Side-chain replacements in a minibinder against a bacterial EthD domain-containing protein

The target is a bacterial EthD domain-containing protein, shown here in what may be just one of its domains: MIVVLGFYKRHPDLSWEEFSDHWRNVHGALLRDTPEPRKAIRRYVQHHLRPNPGFPGESLPFDGFSESWYDSVESRQELWALPLWRDLVIPDEQTFLDTAATRVSVLDSQYTVIGDPITIGGEVVSFF

The starting design is a 64-residue minibinder: QEDKFYNFMVKLLKDSADEKYDGHEDELLEYALEENADELTPSQIELARRLFNSKVKLQKRKRR

Folding the sequences together gives this model.
């Protein structure tokens, strides 16, 4: 199991609301409703960041980040090598993201310190 | 079996970039959906519209 974080800036021609709606309702639907990503991605969470959060300090220089769980690095690579990823997923990203601004991190480990543990298919998953 | 939605969308997005449909993108979309609607779910039809409209909007920005 691996967990990948993707950090995104919206396309400069979109409002934050247009970015958030497209990401949730178009890009999210593409991944959920297409068999190959639906099977390969064990968990997918979109974090839509508030443009003006009202808290002290500087915000992250992103409009959102994703959390994506895969069985392995190889499983993720196999998904990304599919023609549907090249021909549907990547072109859709270009309509709502500033793709040059995208940053990616892979989690080393994850600990639930407070709250309920993460489950996939009703089973508790630990990532170390 | 053959992925009907994938093949439909790839052709539609390729046709959207063809200059013969420039200024006729709405007609292209509706024709393509009419020809294929019985092979697509309602959710797939809505997704196709949104993917197509986003792609066309991007293409029009590049032409300005």
């Amino acid at each position: 199991m691996i967990v990948v974080l993707g950090f995104y800036k919206r396309h400069p021609d979109l409002s934050w609301e247009e970015f958030s709606d497209h990401w949730r309702n178009v890009h999210g639907a593409l991944l959920r409703d297409t068999p190959e990503p639906r099977k390969a991605i064990r968990r997918y969470v979109q974090h839509h960041l508030r443009p003006n959060p009202g808290f002290p300090g500087e915000s992250l220089p992103f409009d959102g980040f994703s959390e994506s769980w895969y069985d392995s690095v190889e499983s993720r690579q196999e998904l990304w090598a599919l023609p549907l990823w090249r021909d549907l997923v990547i072109p859709d990203e270009q309509t709502f993201l500033d793709t040059a601004a995208t940053r990616v991190s892979v989690l080393d480990s994850q600990y639930t310190v407070i709250g309920d543990p993460i489950t996939i298919g009703g089973e508790v998953v630990s990532f170390f | 079996q053959e992925d009907k939605f994938y093949n439909f969308m790839v052709k539609l997005l390729k046709d959207s970039a063809d200059e013969k449909y420039d200024g006729h993108e709405d007609e292209l979309l509706e024709y393509a959906l009419e020809e294929n609607a019985d092979e697509l779910t309602p959710s797939q039809i809505e997704l196709a519209r949104r993917l197509f409209n986003s792609k066309v909007k991007l293409q029009k920005r590049k032409r300005r």

Every structure and binding effect described here comes from computation, not from measurement.

The first mutant replaces R with K at position 61, in the binder's third helix, where the arginine rests against target D13 and forms a salt bridge with it. Under this replacement, predicted binding is essentially unaffected, and the starting design remains the incumbent. The lysine still lies against D13, although the salt bridge is gone. A long, positively charged side chain near this loop aspartate may be enough, even without a well-formed ion pair.

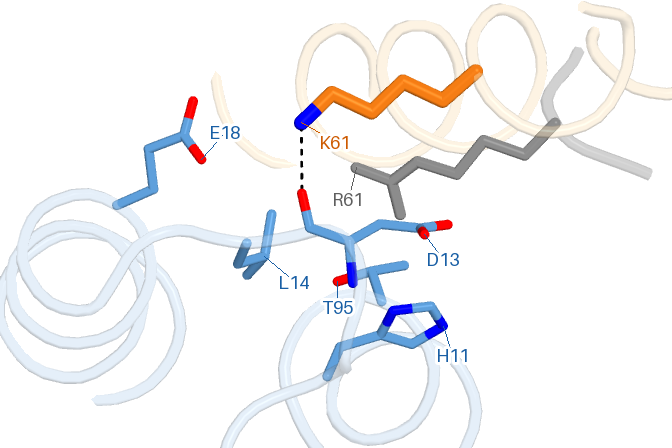
R to K at position 61 near target D13, H11 and E18, with the old side chain in gray, the new one in orange and target residues in blue. The close-ups each come from a single predicted structure, whose polar contacts are dashed; the description keeps to bonds found in a majority of the models.

The next mutant combines L to T at position 51 with R to M at position 61. Binder L51, also in the third helix, sits against target V26, L30 and D92, while R61 pairs with D13. In terms of predicted binding, this is a step backward from the incumbent. The mutant cannot be placed reliably on the target, so there are no new contacts to read. Threonine offers less nonpolar surface than leucine and methionine gives up the charge facing D13, so either could be responsible.

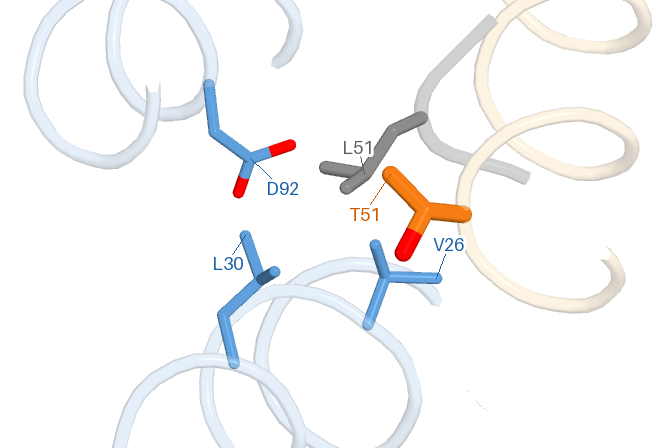
L to T at position 51, with target V26, L30 and D92.

Now L goes to I at position 47 and R to Y at position 61. Binder L47, a helical turn before L51, covers target V26, A29 and L30, and R61 is again the partner of D13. Relative to the incumbent, this mutant is predicted to bind worse. Its position on the target is uncertain. Isoleucine stays hydrophobic but branches closer to the backbone, while tyrosine puts a neutral ring where there was a flexible cation. This pair alone cannot tell us which matters.

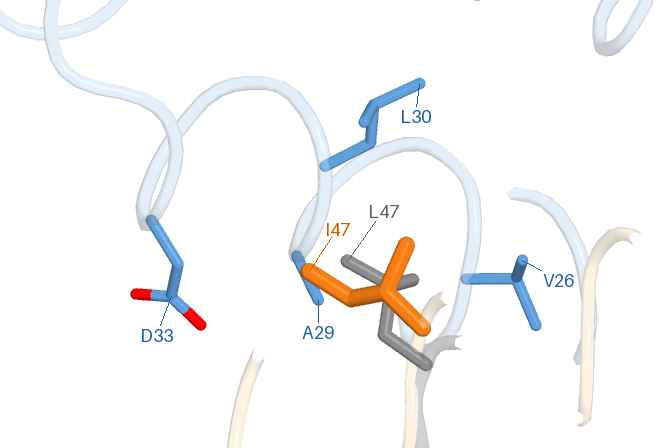
L to I at position 47, with target V26, A29, L30 and D33.

Further along the third helix, L becomes K at position 58, where the leucine leans on target Q94 and T95. This replacement is expected to weaken the complex. No dependable binding arrangement emerges. Although both target residues are polar, their side chains have carbon surfaces that a leucine can cover, and my inference is that a charged lysine is less comfortable in that partly enclosed spot.

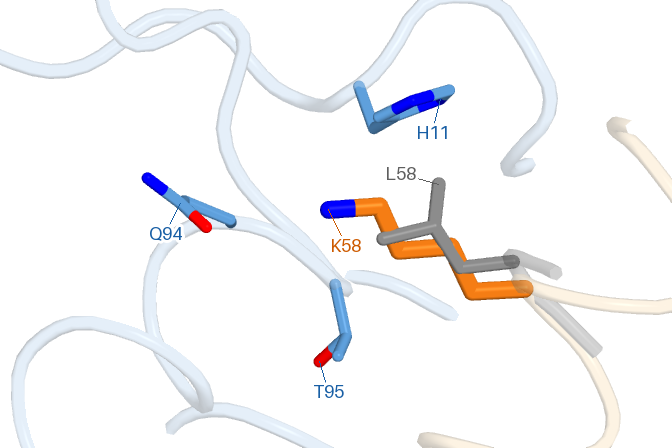
L to K at position 58, with target H11, Q94 and T95.

The binder is next changed by S to Y at position 54, whose serine hydrogen-bonds to target H22 and touches T95. What follows for predicted binding is a large impairment. The model no longer settles on how the two chains meet. Serine already reaches the target here, so a tyrosine ring probably has no room and would hold the helix away from the surface.

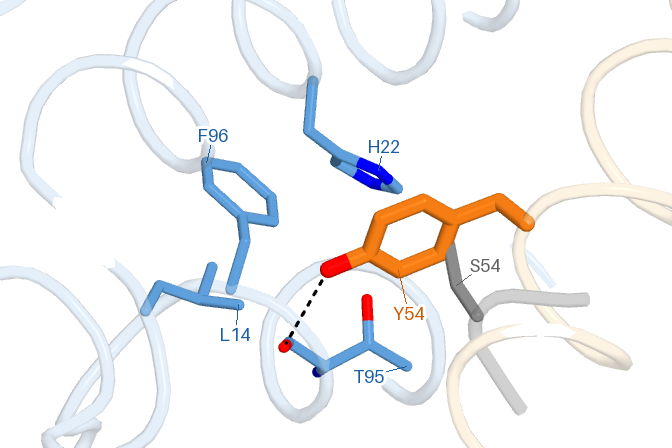
S to Y at position 54, with target L14, H22, T95 and F96.

Another mutant pairs L to I at position 47 with R to K at position 61, altering the residue that covers target V26, A29 and L30 and the one that bridges to D13. Under these replacements, computed binding is about the same, and the incumbent stays. I47 keeps A29 and L30 but loses V26, and K61 this time does form the salt bridge. Elsewhere, binder S43 gains a hydrogen bond to target D33, binder K55 meets target T95, and binder L58 trades target Q94 for H11, while binder L51 lets go of target V26 and L30. The gains and losses seem to cancel. Since isoleucine is tolerated here, tyrosine at 61 becomes the likelier cause of the earlier setback.

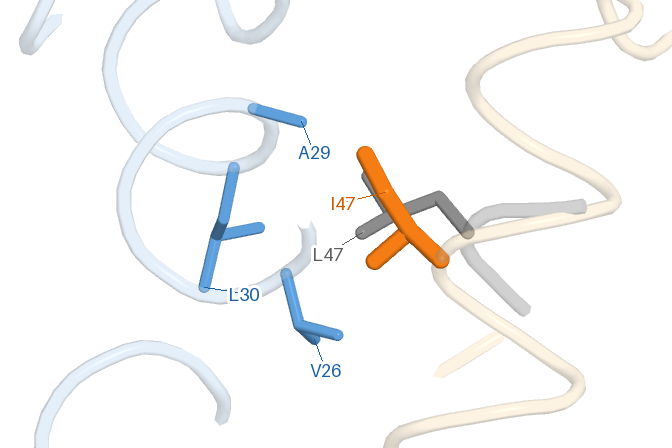
L to I at position 47, with target V26, A29 and L30.

Next come S to T at position 54 and L to P at position 58. The serine contacts target H22 and T95, and the leucine Q94 and T95. In terms of predicted binding, this is a long step backward from the incumbent. There is no trustworthy model of the complex to inspect. Proline lacks the backbone NH that a helix needs and is the obvious suspect, but threonine's extra methyl could also crowd position 54, and the two effects are not separated.

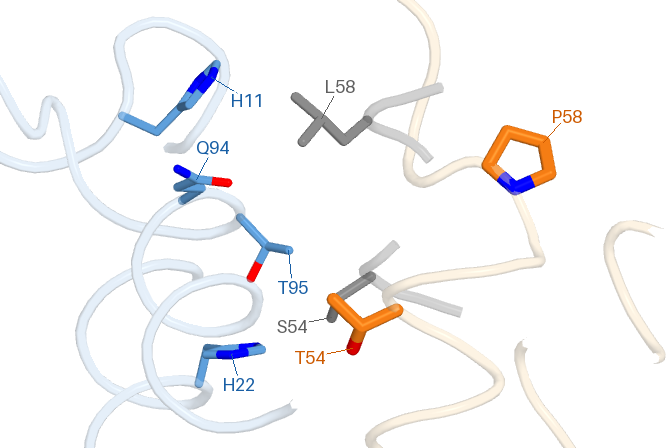
S to T at position 54 and L to P at position 58, with target H11, H22, Q94 and T95.

In the binder's first helix, M goes to F at position 9, where the methionine lies against target L88. Relative to the incumbent, this mutant is predicted to bind worse. How it would dock is left unresolved. Both side chains are hydrophobic, so the likely issue is shape: methionine can bend around a neighboring leucine in a way that a rigid ring cannot.

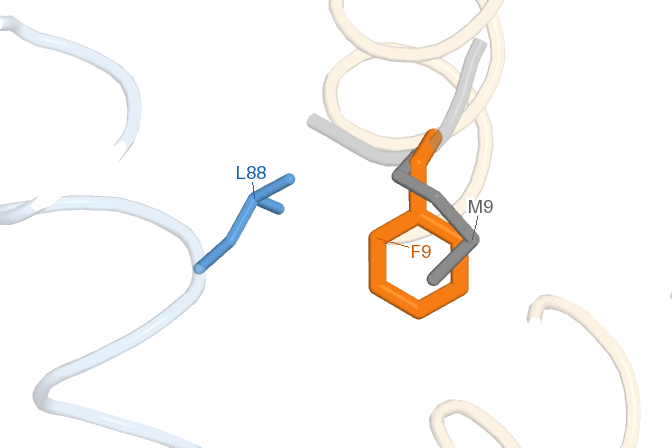
M to F at position 9, with target L88.

Returning to position 54, S is replaced with A, removing the hydroxyl that bonds to target H22 from a residue that also touches T95. This replacement is expected to strengthen the complex, and the mutant becomes the incumbent. A54 keeps the contact with T95 and has no hydrogen bond to H22. That bond may have done little to repay the cost of taking a hydroxyl out of water, and alanine also favors a helix more than serine does. Together with the tyrosine result, this suggests a tight site suited to a small side chain.

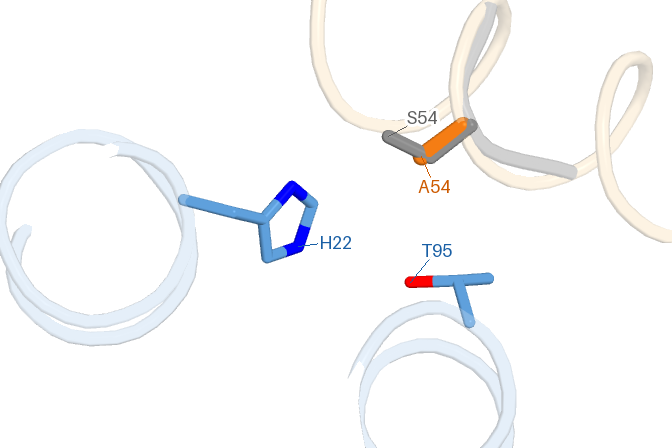
S to A at position 54, with target H22 and T95.

With A54 in place, the binder is changed by E to D at position 2 and L to D at position 51. E2, in the N-terminal loop, has no persistent contact with the target, whereas L51 touches V26, L30 and D92. What follows for predicted binding is a severe impairment. No convincing docked structure is found. I suspect position 51, where a carboxylate would face hydrophobic side chains and the like charge of D92, though neither replacement is tested alone.

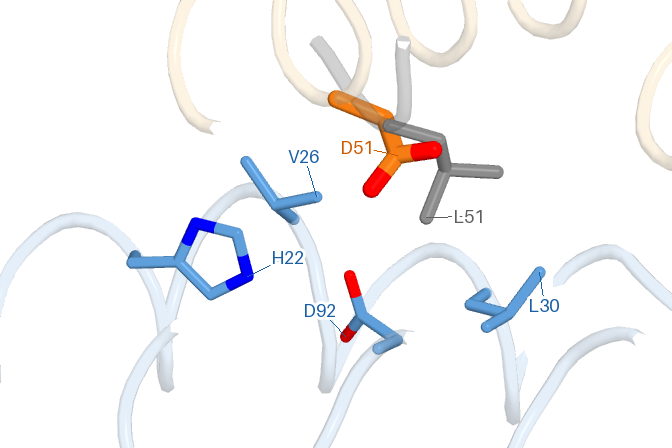
L to D at position 51, with target H22, V26, L30 and D92.

The following mutant has F to I at position 5, in the first helix, where the phenylalanine only grazes target L88. Under this replacement, predicted binding is much worse. The binder loses any well-defined placement, and so slight a contact does not explain so large an effect. The ring may support the binder's own fold, or a β-branched residue may suit this helix poorly.

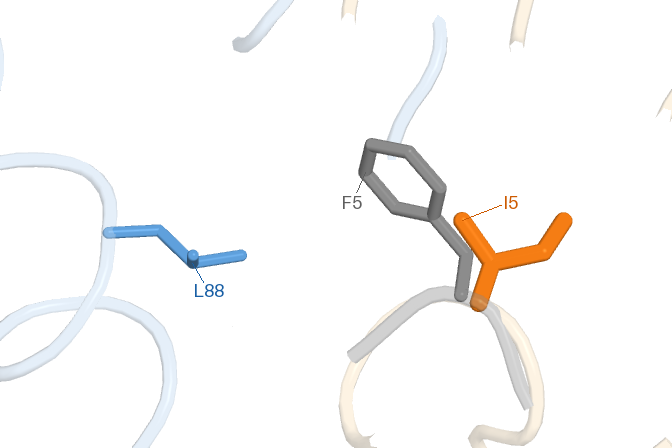
F to I at position 5, with target L88.

Next, L goes to M at position 47, over target V26, A29 and L30, together with R to K at position 61, opposite D13. In terms of predicted binding, this falls far behind the incumbent. M47 retains A29 and L30 but not V26, K61 touches D13 without a salt bridge, and binder V10 loses a contact with target D87. Lysine made little difference before A54 was introduced, which points tentatively to the methionine. Yet I47 also lost V26 in a mutant that held its ground, so the contacts do not account for the size of the drop.

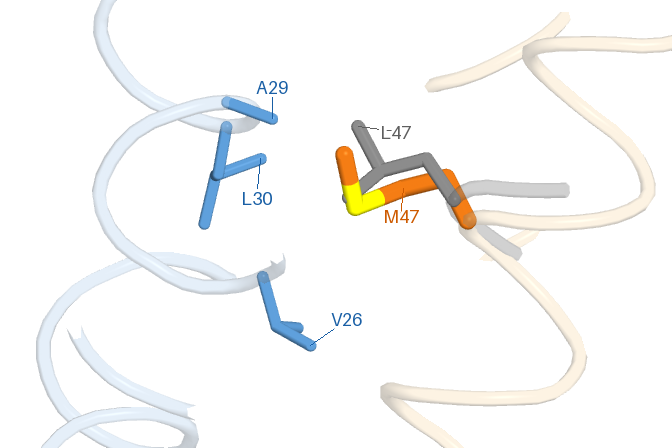
L to M at position 47, with target V26, A29 and L30.

At position 51, L now becomes M, replacing the leucine that meets target V26, L30 and D92. Relative to the incumbent, this mutant is predicted to bind better, and it takes over, carrying both A54 and M51. The methionine contacts only L30, so the gain is not a matter of touching more residues. Perhaps an unbranched, flexible hydrophobe lets the helix seat with less strain. A need for a long nonpolar side chain would also fit the poorer mutants containing threonine or aspartate here.

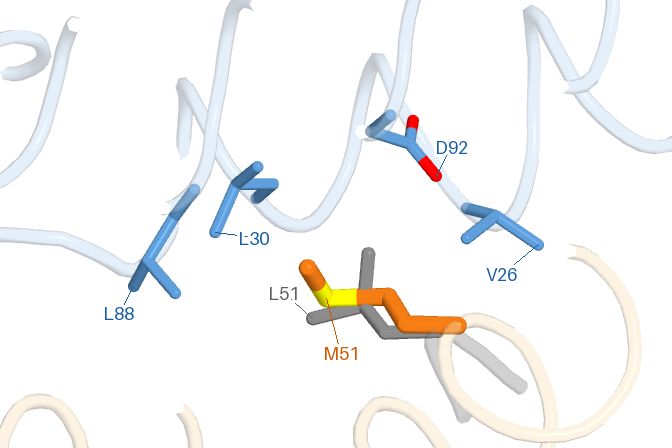
L to M at position 51, with target V26, L30, L88 and D92.

Then L is replaced with P at position 47, where the incumbent's leucine rests on target V26 and L30. This replacement is expected to weaken the complex greatly. P47 only brushes target N25, V26 and A29, and no longer reaches L30. Proline probably costs twice over, leaving the hydrophobic patch poorly covered and disturbing the helix that carries much of the interface.

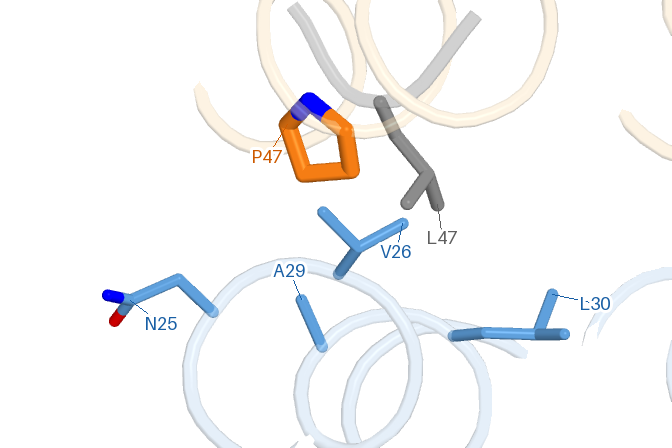
L to P at position 47, with target N25, V26, A29 and L30.

The binder is now changed by L to Y at position 13 and D to F at position 22. L13, in the first helix, makes only glancing contact with target D87 and L88, and D22, in a loop, has no lasting contact with the target. What follows for predicted binding is enhancement, and this mutant becomes the incumbent. Y13 lies properly against L88, binder F5 now does the same, and F22 makes no stable target contact. Fuller burial of L88 is a plausible reason, but F22 could act through the binder's fold, so the credit belongs to the pair.

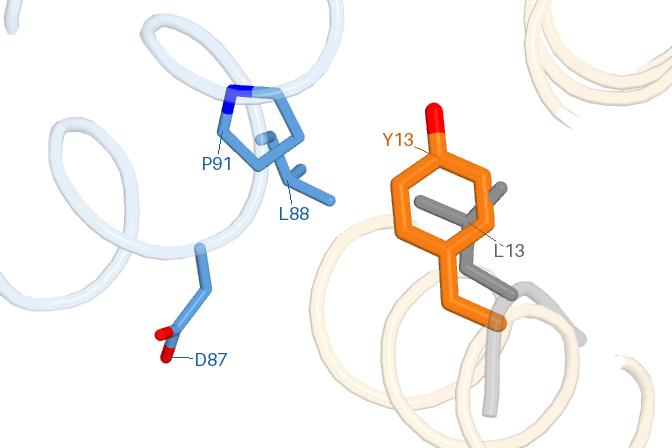
L to Y at position 13, with target D87, L88 and P91.

At the binder's C-terminus, R goes to Q at position 64, a loop residue with no regular partner on the target. Under this replacement, predicted binding is about the same, and the incumbent is kept. Q64 likewise stays clear of the target. Binder K57 loses its salt bridge to target E18 with no evident penalty, which suggests that this ion pair contributes only modestly.

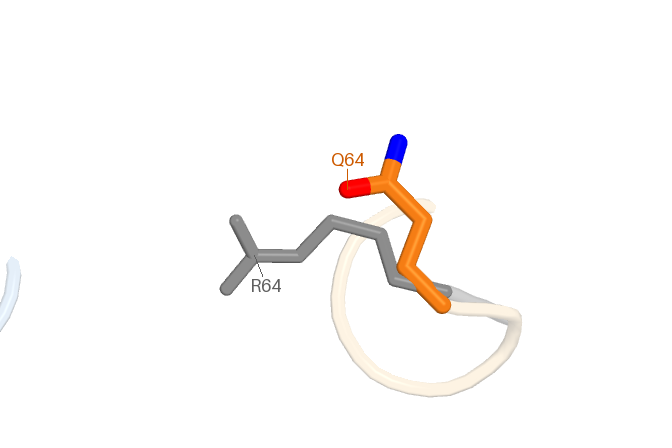
R to Q at position 64, with no target residue near enough to be drawn.

The best design overall carries L to Y at position 13, D to F at 22, L to M at 51 and S to A at 54. It is predicted to bind far better than the starting design, with a confidently modelled interface.

Its sequence is: QEDKFYNFMVKLYKDSADEKYFGHEDELLEYALEENADELTPSQIELARRMFNAKVKLQKRKRR

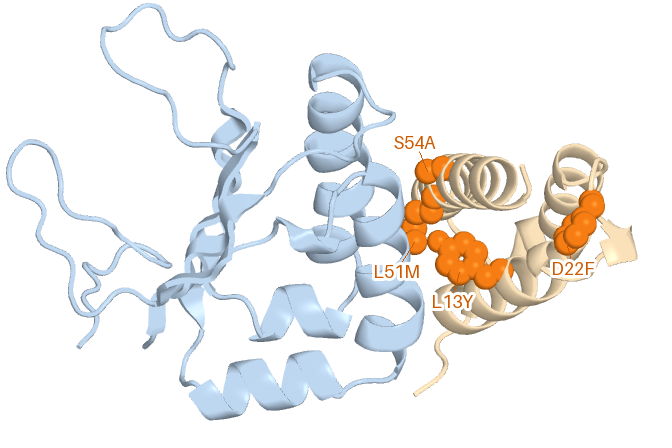
The whole final complex, with the target in pale blue, the binder in pale orange and the side chains that differ from the start as orange spheres.

For this target, the predictions favor a binder that covers its exposed nonpolar patches with side chains of well-matched shape. Along the binder's third helix, that means leucine at 47 over target V26, A29 and L30, with isoleucine apparently tolerated, and methionine at 51 against L30. Binder R50 also lies on V26, though it was never varied. Position 54 does best as a small alanine against target T95, even without the hydrogen bond to H22, and position 58 as a leucine against target H11, Q94 and T95. At the edge, binder K57 and R61 pair with target E18 and D13. Arginine or lysine serves at 61, and keeping a positive charge there looks prudent, although neutral residues were tried only alongside other replacements.

From the first helix, the predictions favor surrounding target L88 with F5, Y6, M9 and Y13, the last tested only together with F22. Binder Y6, also never varied, additionally contacts target P83 and L84 and hydrogen-bonds to D87. The predictions argue against bulk at 54, lysine at 58, phenylalanine at 9, isoleucine at 5 and proline in the third helix, and, on the evidence of double mutants, against short polar or acidic residues at 51 and methionine at 47.